# Tuning a minibinder against a Nitrosomonas DUF1871 protein

A glutamate sits amid the leucines and tyrosines of this site, a negative charge on a largely nonpolar, helical surface. The target was a DUF1871 family protein from Nitrosomonas, and the starting point was a 78-residue minibinder that contacted it through two helices.

Target sequence: MNDSRSKILYRDLQEVRKLWNEWDPIGVCTPNNEDEYDSYLESTLLLLKQEATTAEIEDYLIFVIKDQMGFDDYSINKSNPNIFAHKLHDWYQNLKKEDQTYNLLSSFKKL

Starting binder: DSEESVSEKIARLKKRFESQLKPFAFVYKAGGGSITERVTEFLGDLLLLYLEGDKDASTSELREVLAEILSDIRELAQ

All structures and outcomes here were computed, so treat them as plausible but untested predictions.

Each variant was built on and compared with the best design so far, called the reference. Target residues are labelled as such, and all others belong to the binder.

## P23E+Y50L+E52D

P23, on helix 1, rested against target Y40 and Q68. On helix 2, Y50 hydrogen-bonded to target E42, while loop residue E52 sat near the like-charged target D3. Against the target, these substitutions made for a much worse predicted binder.

E23 lay against target Y40 and Y60, and neither L50 nor D52 held a contact. Placing a charge among aromatic rings and removing the tyrosine hydroxyl could both have been costly.

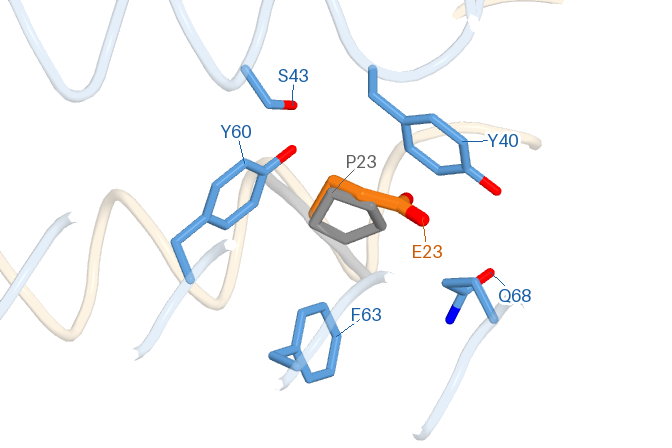
P23E near target Y40, Y60, F63 and Q68, with the old side chain gray, the new one orange and target residues blue. Each close-up shows one of several predicted models, with close polar atoms joined by dashes; the discussion ignores those that don't recur across predictions.

## L46F+L49G+E52R

L46 touched target L9 and E42, L49 covered target S6, L9 and Y10, and E52 lay near target D3. The modelled effect was a large reduction in target engagement.

No reliable binding arrangement emerged. Glycine removes a side chain and destabilizes helices, and phenylalanine may have been too bulky.

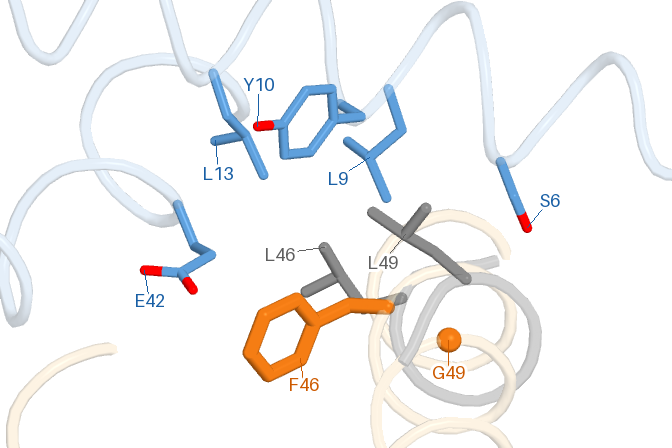
L46F and L49G beside target S6, L9, Y10 and E42.

## R16T+I35W+F42L

R16 formed a salt bridge with target E42 and a hydrogen bond to the target D38 backbone. I35 touched target Q50, and F42 lay across target E42, L45, L46 and K49. Predicted affinity afterward stood far below the reference's.

The binder docked differently, with none of the new residues steadily engaged. Leucine may have been too small to replace the broad ring.

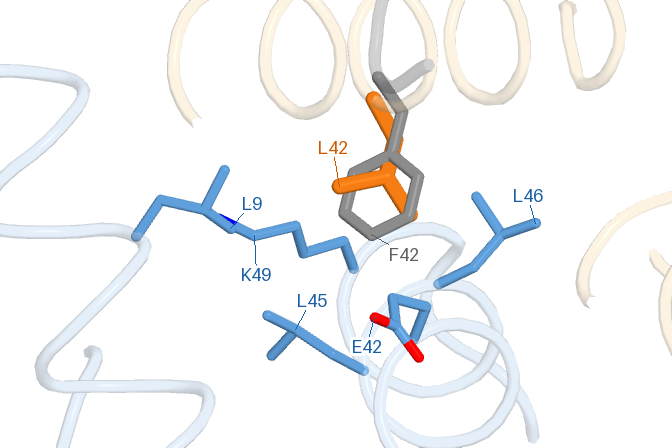
F42L with target E42, L45, L46 and K49.

## D45G+L46N

D45 paired with target R5, next to L46's contact with target L9 and E42. I'd call this pair a big loser for predicted binding.

The salt bridge vanished and N46 reached only target L9. L49 also lost target L9, and Y50 lost its hydrogen bond, suggesting that this stretch of helix 2 had loosened.

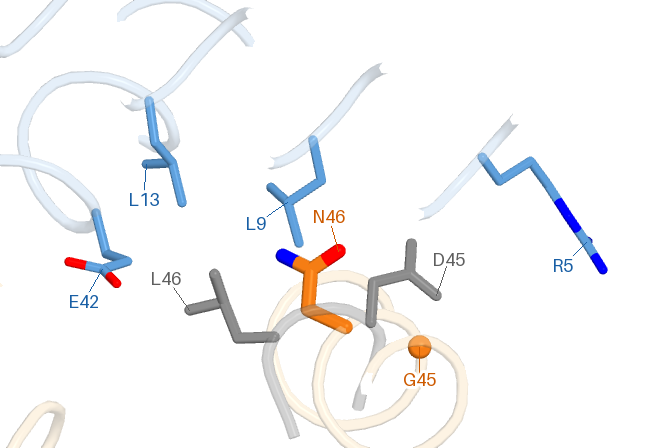
L46N and D45G near target R5, L9 and E42.

## D45R+L49V+E52S

D45 bridged to target R5, L49 sat on target S6, L9 and Y10, and E52 neighbored target D3. As a result of these substitutions, much of the computed affinity was lost.

The binder could not be placed with confidence. An arginine facing target R5 would turn attraction into repulsion, a plausible contributor.

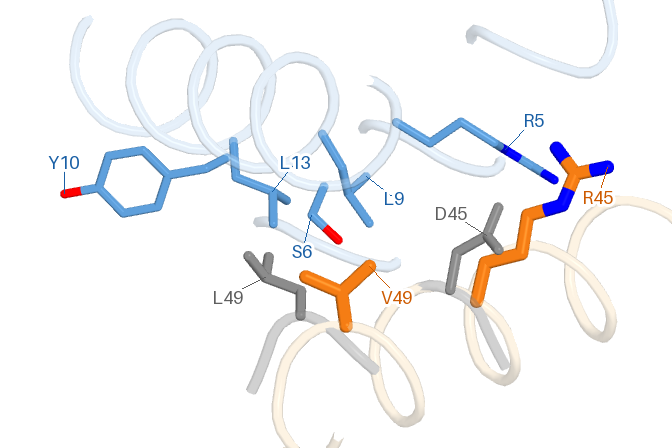
L49V and D45R near target R5, S6, L9 and Y10, with the variant overlaid on the reference's pose.

## E4D+L49D

Let's talk about E4, a loop residue with no lasting target contact, and L49, which covered target S6, L9 and Y10. Changing both to aspartate badly hurt predicted binding.

Neither aspartate engaged the target, and P23 and V27 lost contacts too. Since E4D was conservative, the likelier cause was a charge where leucine had covered a nonpolar patch.

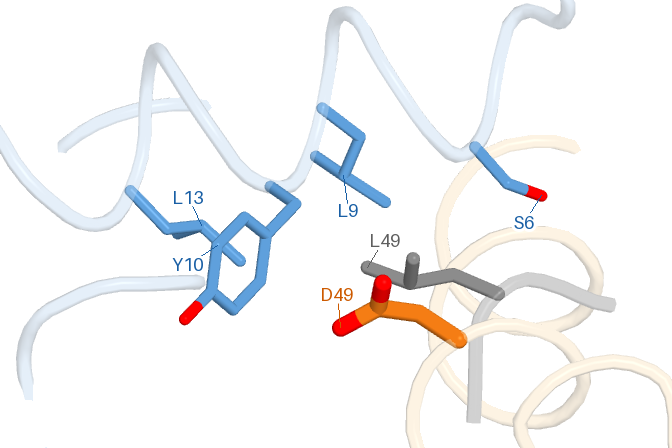
L49D beside target S6, L9, Y10 and L13.

## Q20A+E41W+F42N

Q20 touched target S39 and hydrogen-bonded to target E42 and the target S43 backbone. E41 paired with target R5, and F42 spanned target E42, L45, L46 and K49. The combination made for a far worse binder in the prediction.

No dependable pose was found. Hydrogen bonding groups, a charge and an aromatic ring went at once, so their costs could not be separated.

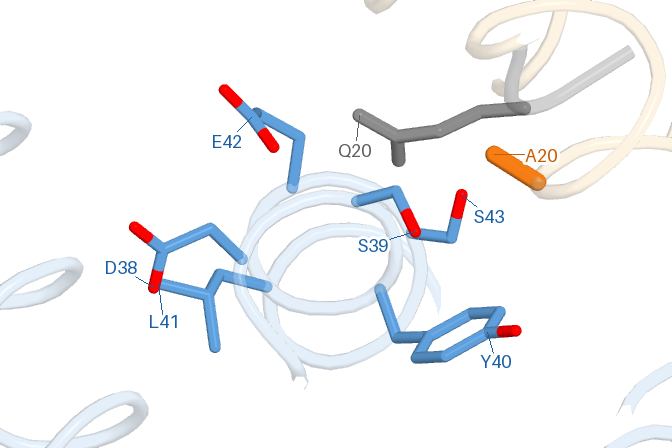
Q20A near target S39, E42 and S43.

## P23L+L48D

P23 sat against target Y40 and Q68, while L48, on helix 2, had no persistent target contact. Predicted engagement improved, and this variant became the reference.

L23 kept both contacts and added target F63, and K22 gained a salt bridge with target D67. D48 held no contact, and Q20 lost its hydrogen bond to target E42. Leucine probably filled the aromatic pocket better while restoring the backbone NH that proline lacks, although L48D may have contributed.

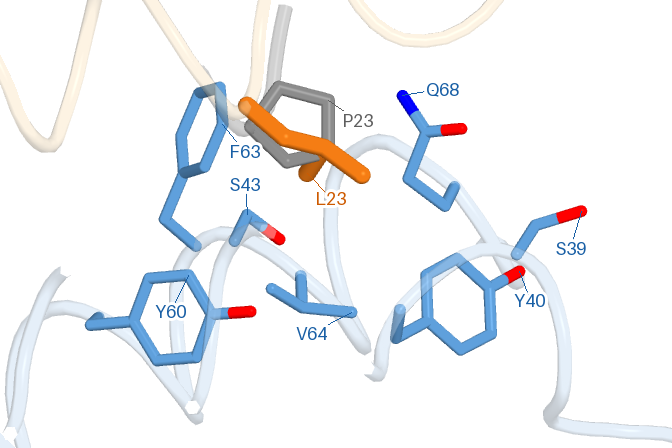
P23L among target Y40, Y60, F63 and Q68.

## F17A+V39T

F17, on helix 1, had no steady target partner, and V39, on helix 2, touched target L46. Modelled affinity after these substitutions stood below the reference's.

A17 made no contact, and T39 only grazed target L46 and Q50. F17 may have supported the binder's own fold, but the contacts did not settle the cause.

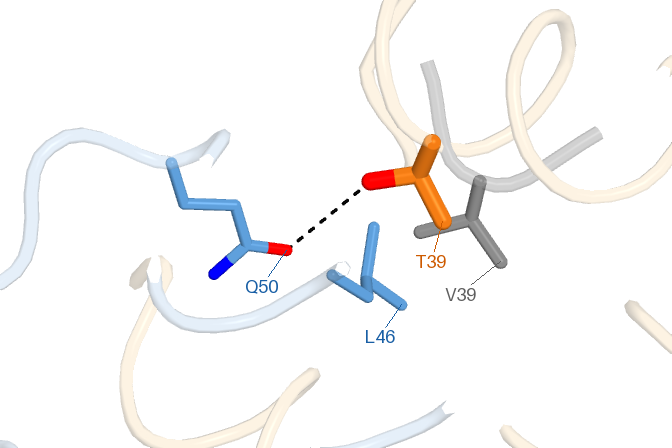
V39T beside target L46 and Q50.

## R16S+V39L

R16 bonded to target E42 and the target D38 backbone, and V39 leaned on target L46. I'd call this pair roughly neutral for predicted binding, and the reference stayed.

S16 made no contact and L39 merely brushed target L46. R16's bonds thus looked dispensable, perhaps because exposed polar groups are nearly as well satisfied by water.

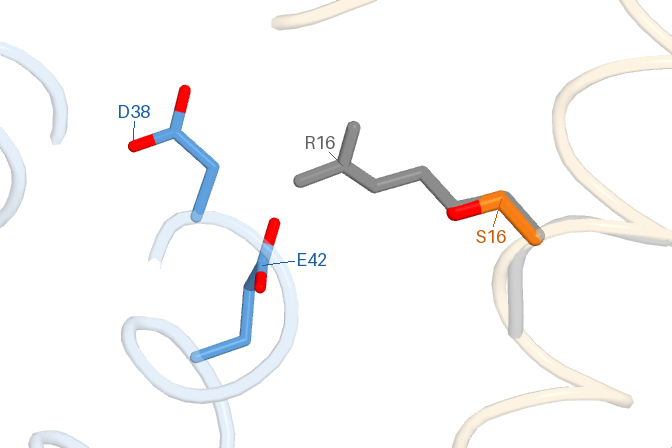
R16S near target D38 and E42.

## L23Q+D48K

L23 nestled against target Y40, F63 and Q68, while D48 had no regular partner. As a result of the two substitutions, predicted affinity was lost.

Q23 kept target Y40 and Q68 but missed F63, consistent with a preference for a nonpolar side chain here. K48 made no contact, though the charge reversal could also have mattered.

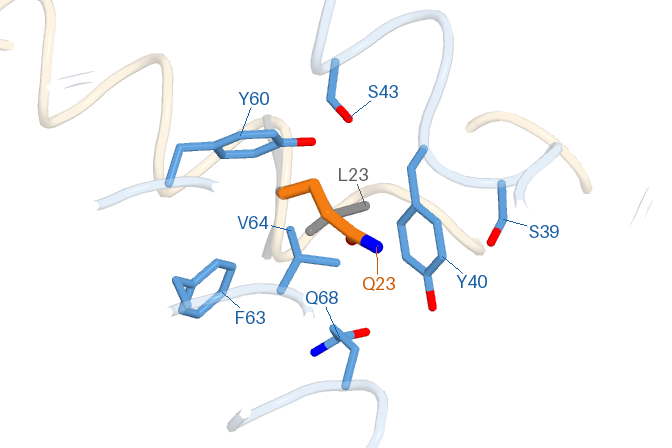
L23Q among target Y40, F63 and Q68.

## V27I+G31N+E41D

Next, let's talk about V27, tucked against target S43, L46, L47 and Y60, along with G31, which had no stable contact, and E41, paired with target R5. Substituting all three hurt predicted binding.

I27 kept valine's partners and N31 gained a hydrogen bond to target Q50, but D41 lost the salt bridge. Aspartate was probably too short to reach, and isoleucine may have crowded its pocket.

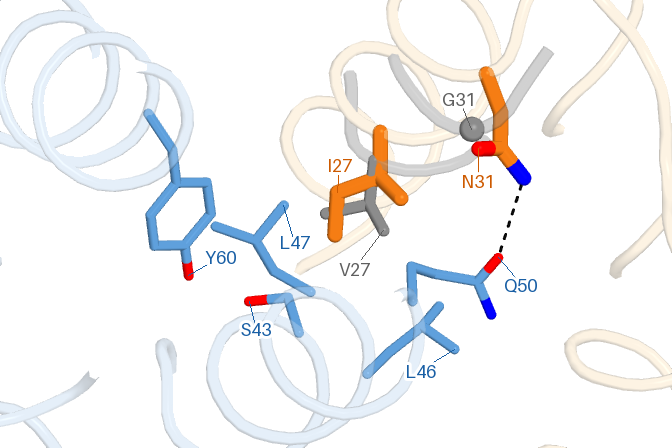
V27I and G31N near target S43, L46, L47, Q50 and Y60.

## F24L+G31P+F42L

F24 lay on target E42, S43 and L46, and F42 on target E42, L45, L46 and K49. G31 had no steady partner. These substitutions made for a much poorer modelled binder.

The pose became uncertain. Shrinking both rings likely left the center underpacked, and proline could have distorted helix 1.

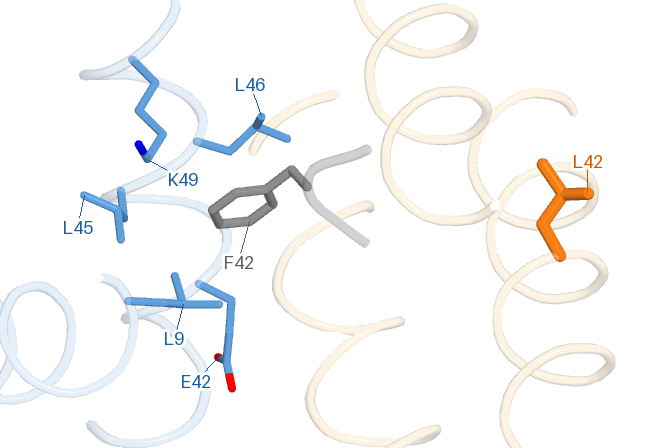
F42L near target E42, L45, L46 and K49, with the variant superimposed on the reference's pose.

## F26L+V27L

F26 rested on target D59, Y60 and F63, and V27 on target S43, L46, L47 and Y60. Computed engagement fell far short of the reference's.

L26 kept only target F63, and L27 only target L46 and L47. Both lost target Y60, and L23 lost contacts too. Shape apparently mattered as well as hydrophobicity.

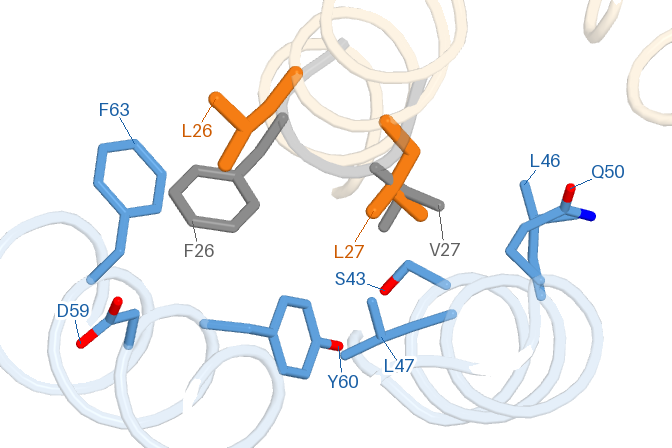
V27L and F26L with target L46, L47, D59, Y60 and F63.

## G31N+D45Q+L46I

G31 made no lasting contact, D45 paired with target R5, and L46 touched target L9 and E42. Predicted affinity after these substitutions stood far below that of the reference.

The binder shifted, none of the new residues engaged, and E41 also lost target R5. Glutamine lacks the charge for a salt bridge, and β-branched isoleucine may have fitted poorly.

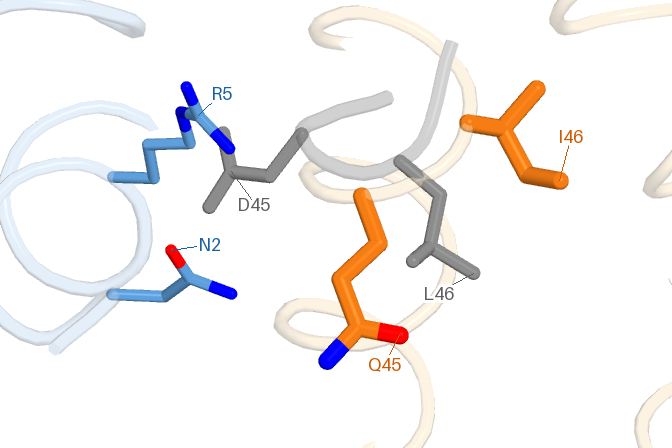
L46I and D45Q near target N2 and R5, with the old binder overlaid on the new pose.

## S34K+I35A+K55P

Loop residues S34 and K55 had no consistent target contact, and I35, on helix 2, touched target Q50. I'd call this set a winner for predicted binding, and it became the reference.

None of the new residues held a contact. R38 now lay against target Q50, and V39 left target L46. These changes did not explain the gain, though alanine might have steadied the helix, or proline the loop.

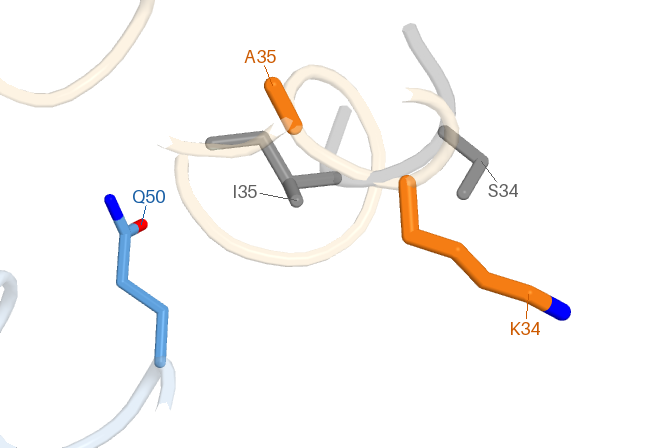
I35A and S34K near target Q50.

## K9A+K29R+Y50M

K9 and K29, on helix 1, had no steady target partners, while Y50 hydrogen-bonded to target E42. As a result of these substitutions, expected affinity dropped sharply.

None of the replacements engaged the target. Methionine, like leucine earlier, could not supply the hydroxyl, making Y50 the leading suspect.

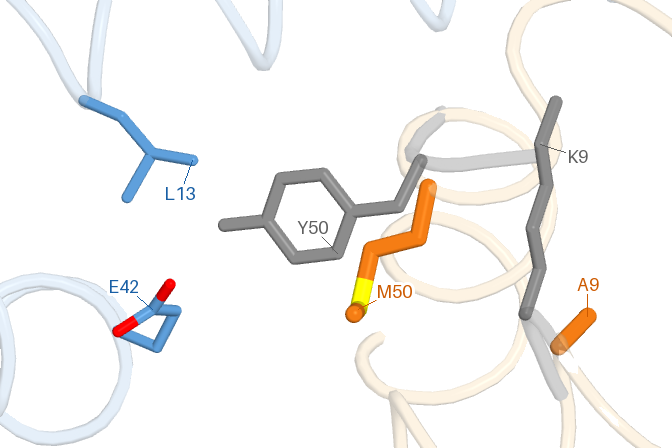
Y50M and K9A, with target L13 and E42.

## K22E+F24M+L49V

Let's talk about K22, paired with target D67, together with F24, on target E42, S43 and L46, and L49, on target S6, L9 and Y10. Replacing them greatly hurt predicted binding.

E22 hydrogen-bonded to target Q68 but put a negative charge near target D67, and M24 lost target L46. V49 kept leucine's partners, so repulsion and the missing ring seemed the likelier causes.

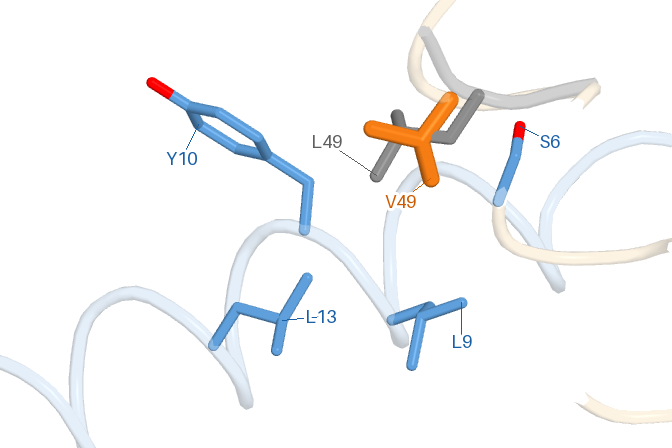
L49V against target S6, L9 and Y10.

## The resulting design

The best design carried P23L+L48D and S34K+I35A+K55P, and was predicted to bind far better than the start.

Final binder: DSEESVSEKIARLKKRFESQLKLFAFVYKAGGGKATERVTEFLGDLLDLYLEGDPDASTSELREVLAEILSDIRELAQ

Its interface was confidently modelled. Here D45 and D48 also touched target M1, and the V27 backbone hydrogen-bonded to target Q50.

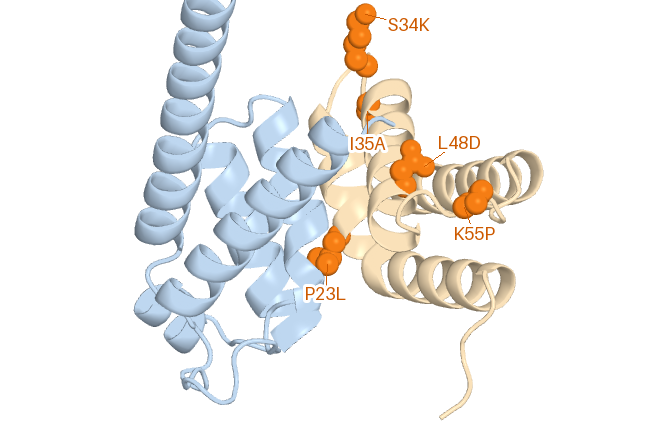
The final complex, with the target pale blue, the binder pale orange and side chains that differ from the start as orange spheres.

## What the predictions favor

Every variant combined substitutions, so these preferences are inferences.

The predictions favored a well-fitted nonpolar core. That meant aromatic F24 and F42 around target L46, F26 and compact V27 against target Y60, and leucine at 23 reaching target F63. Leucines at 46 and 49 covered the patch around target L9.

Among polar contacts, they favored Y50 donating a hydrogen bond to target E42, acidic E41 and D45 facing target R5, and K22 facing target D67. Positions 16, 35 and 39 looked more forgiving.

The changes to avoid were smaller replacements for the interface rings, polar or charged residues at 23, 46 or 49, glycine in the contact stretch of helix 2, and like charges opposite target R5 or D67.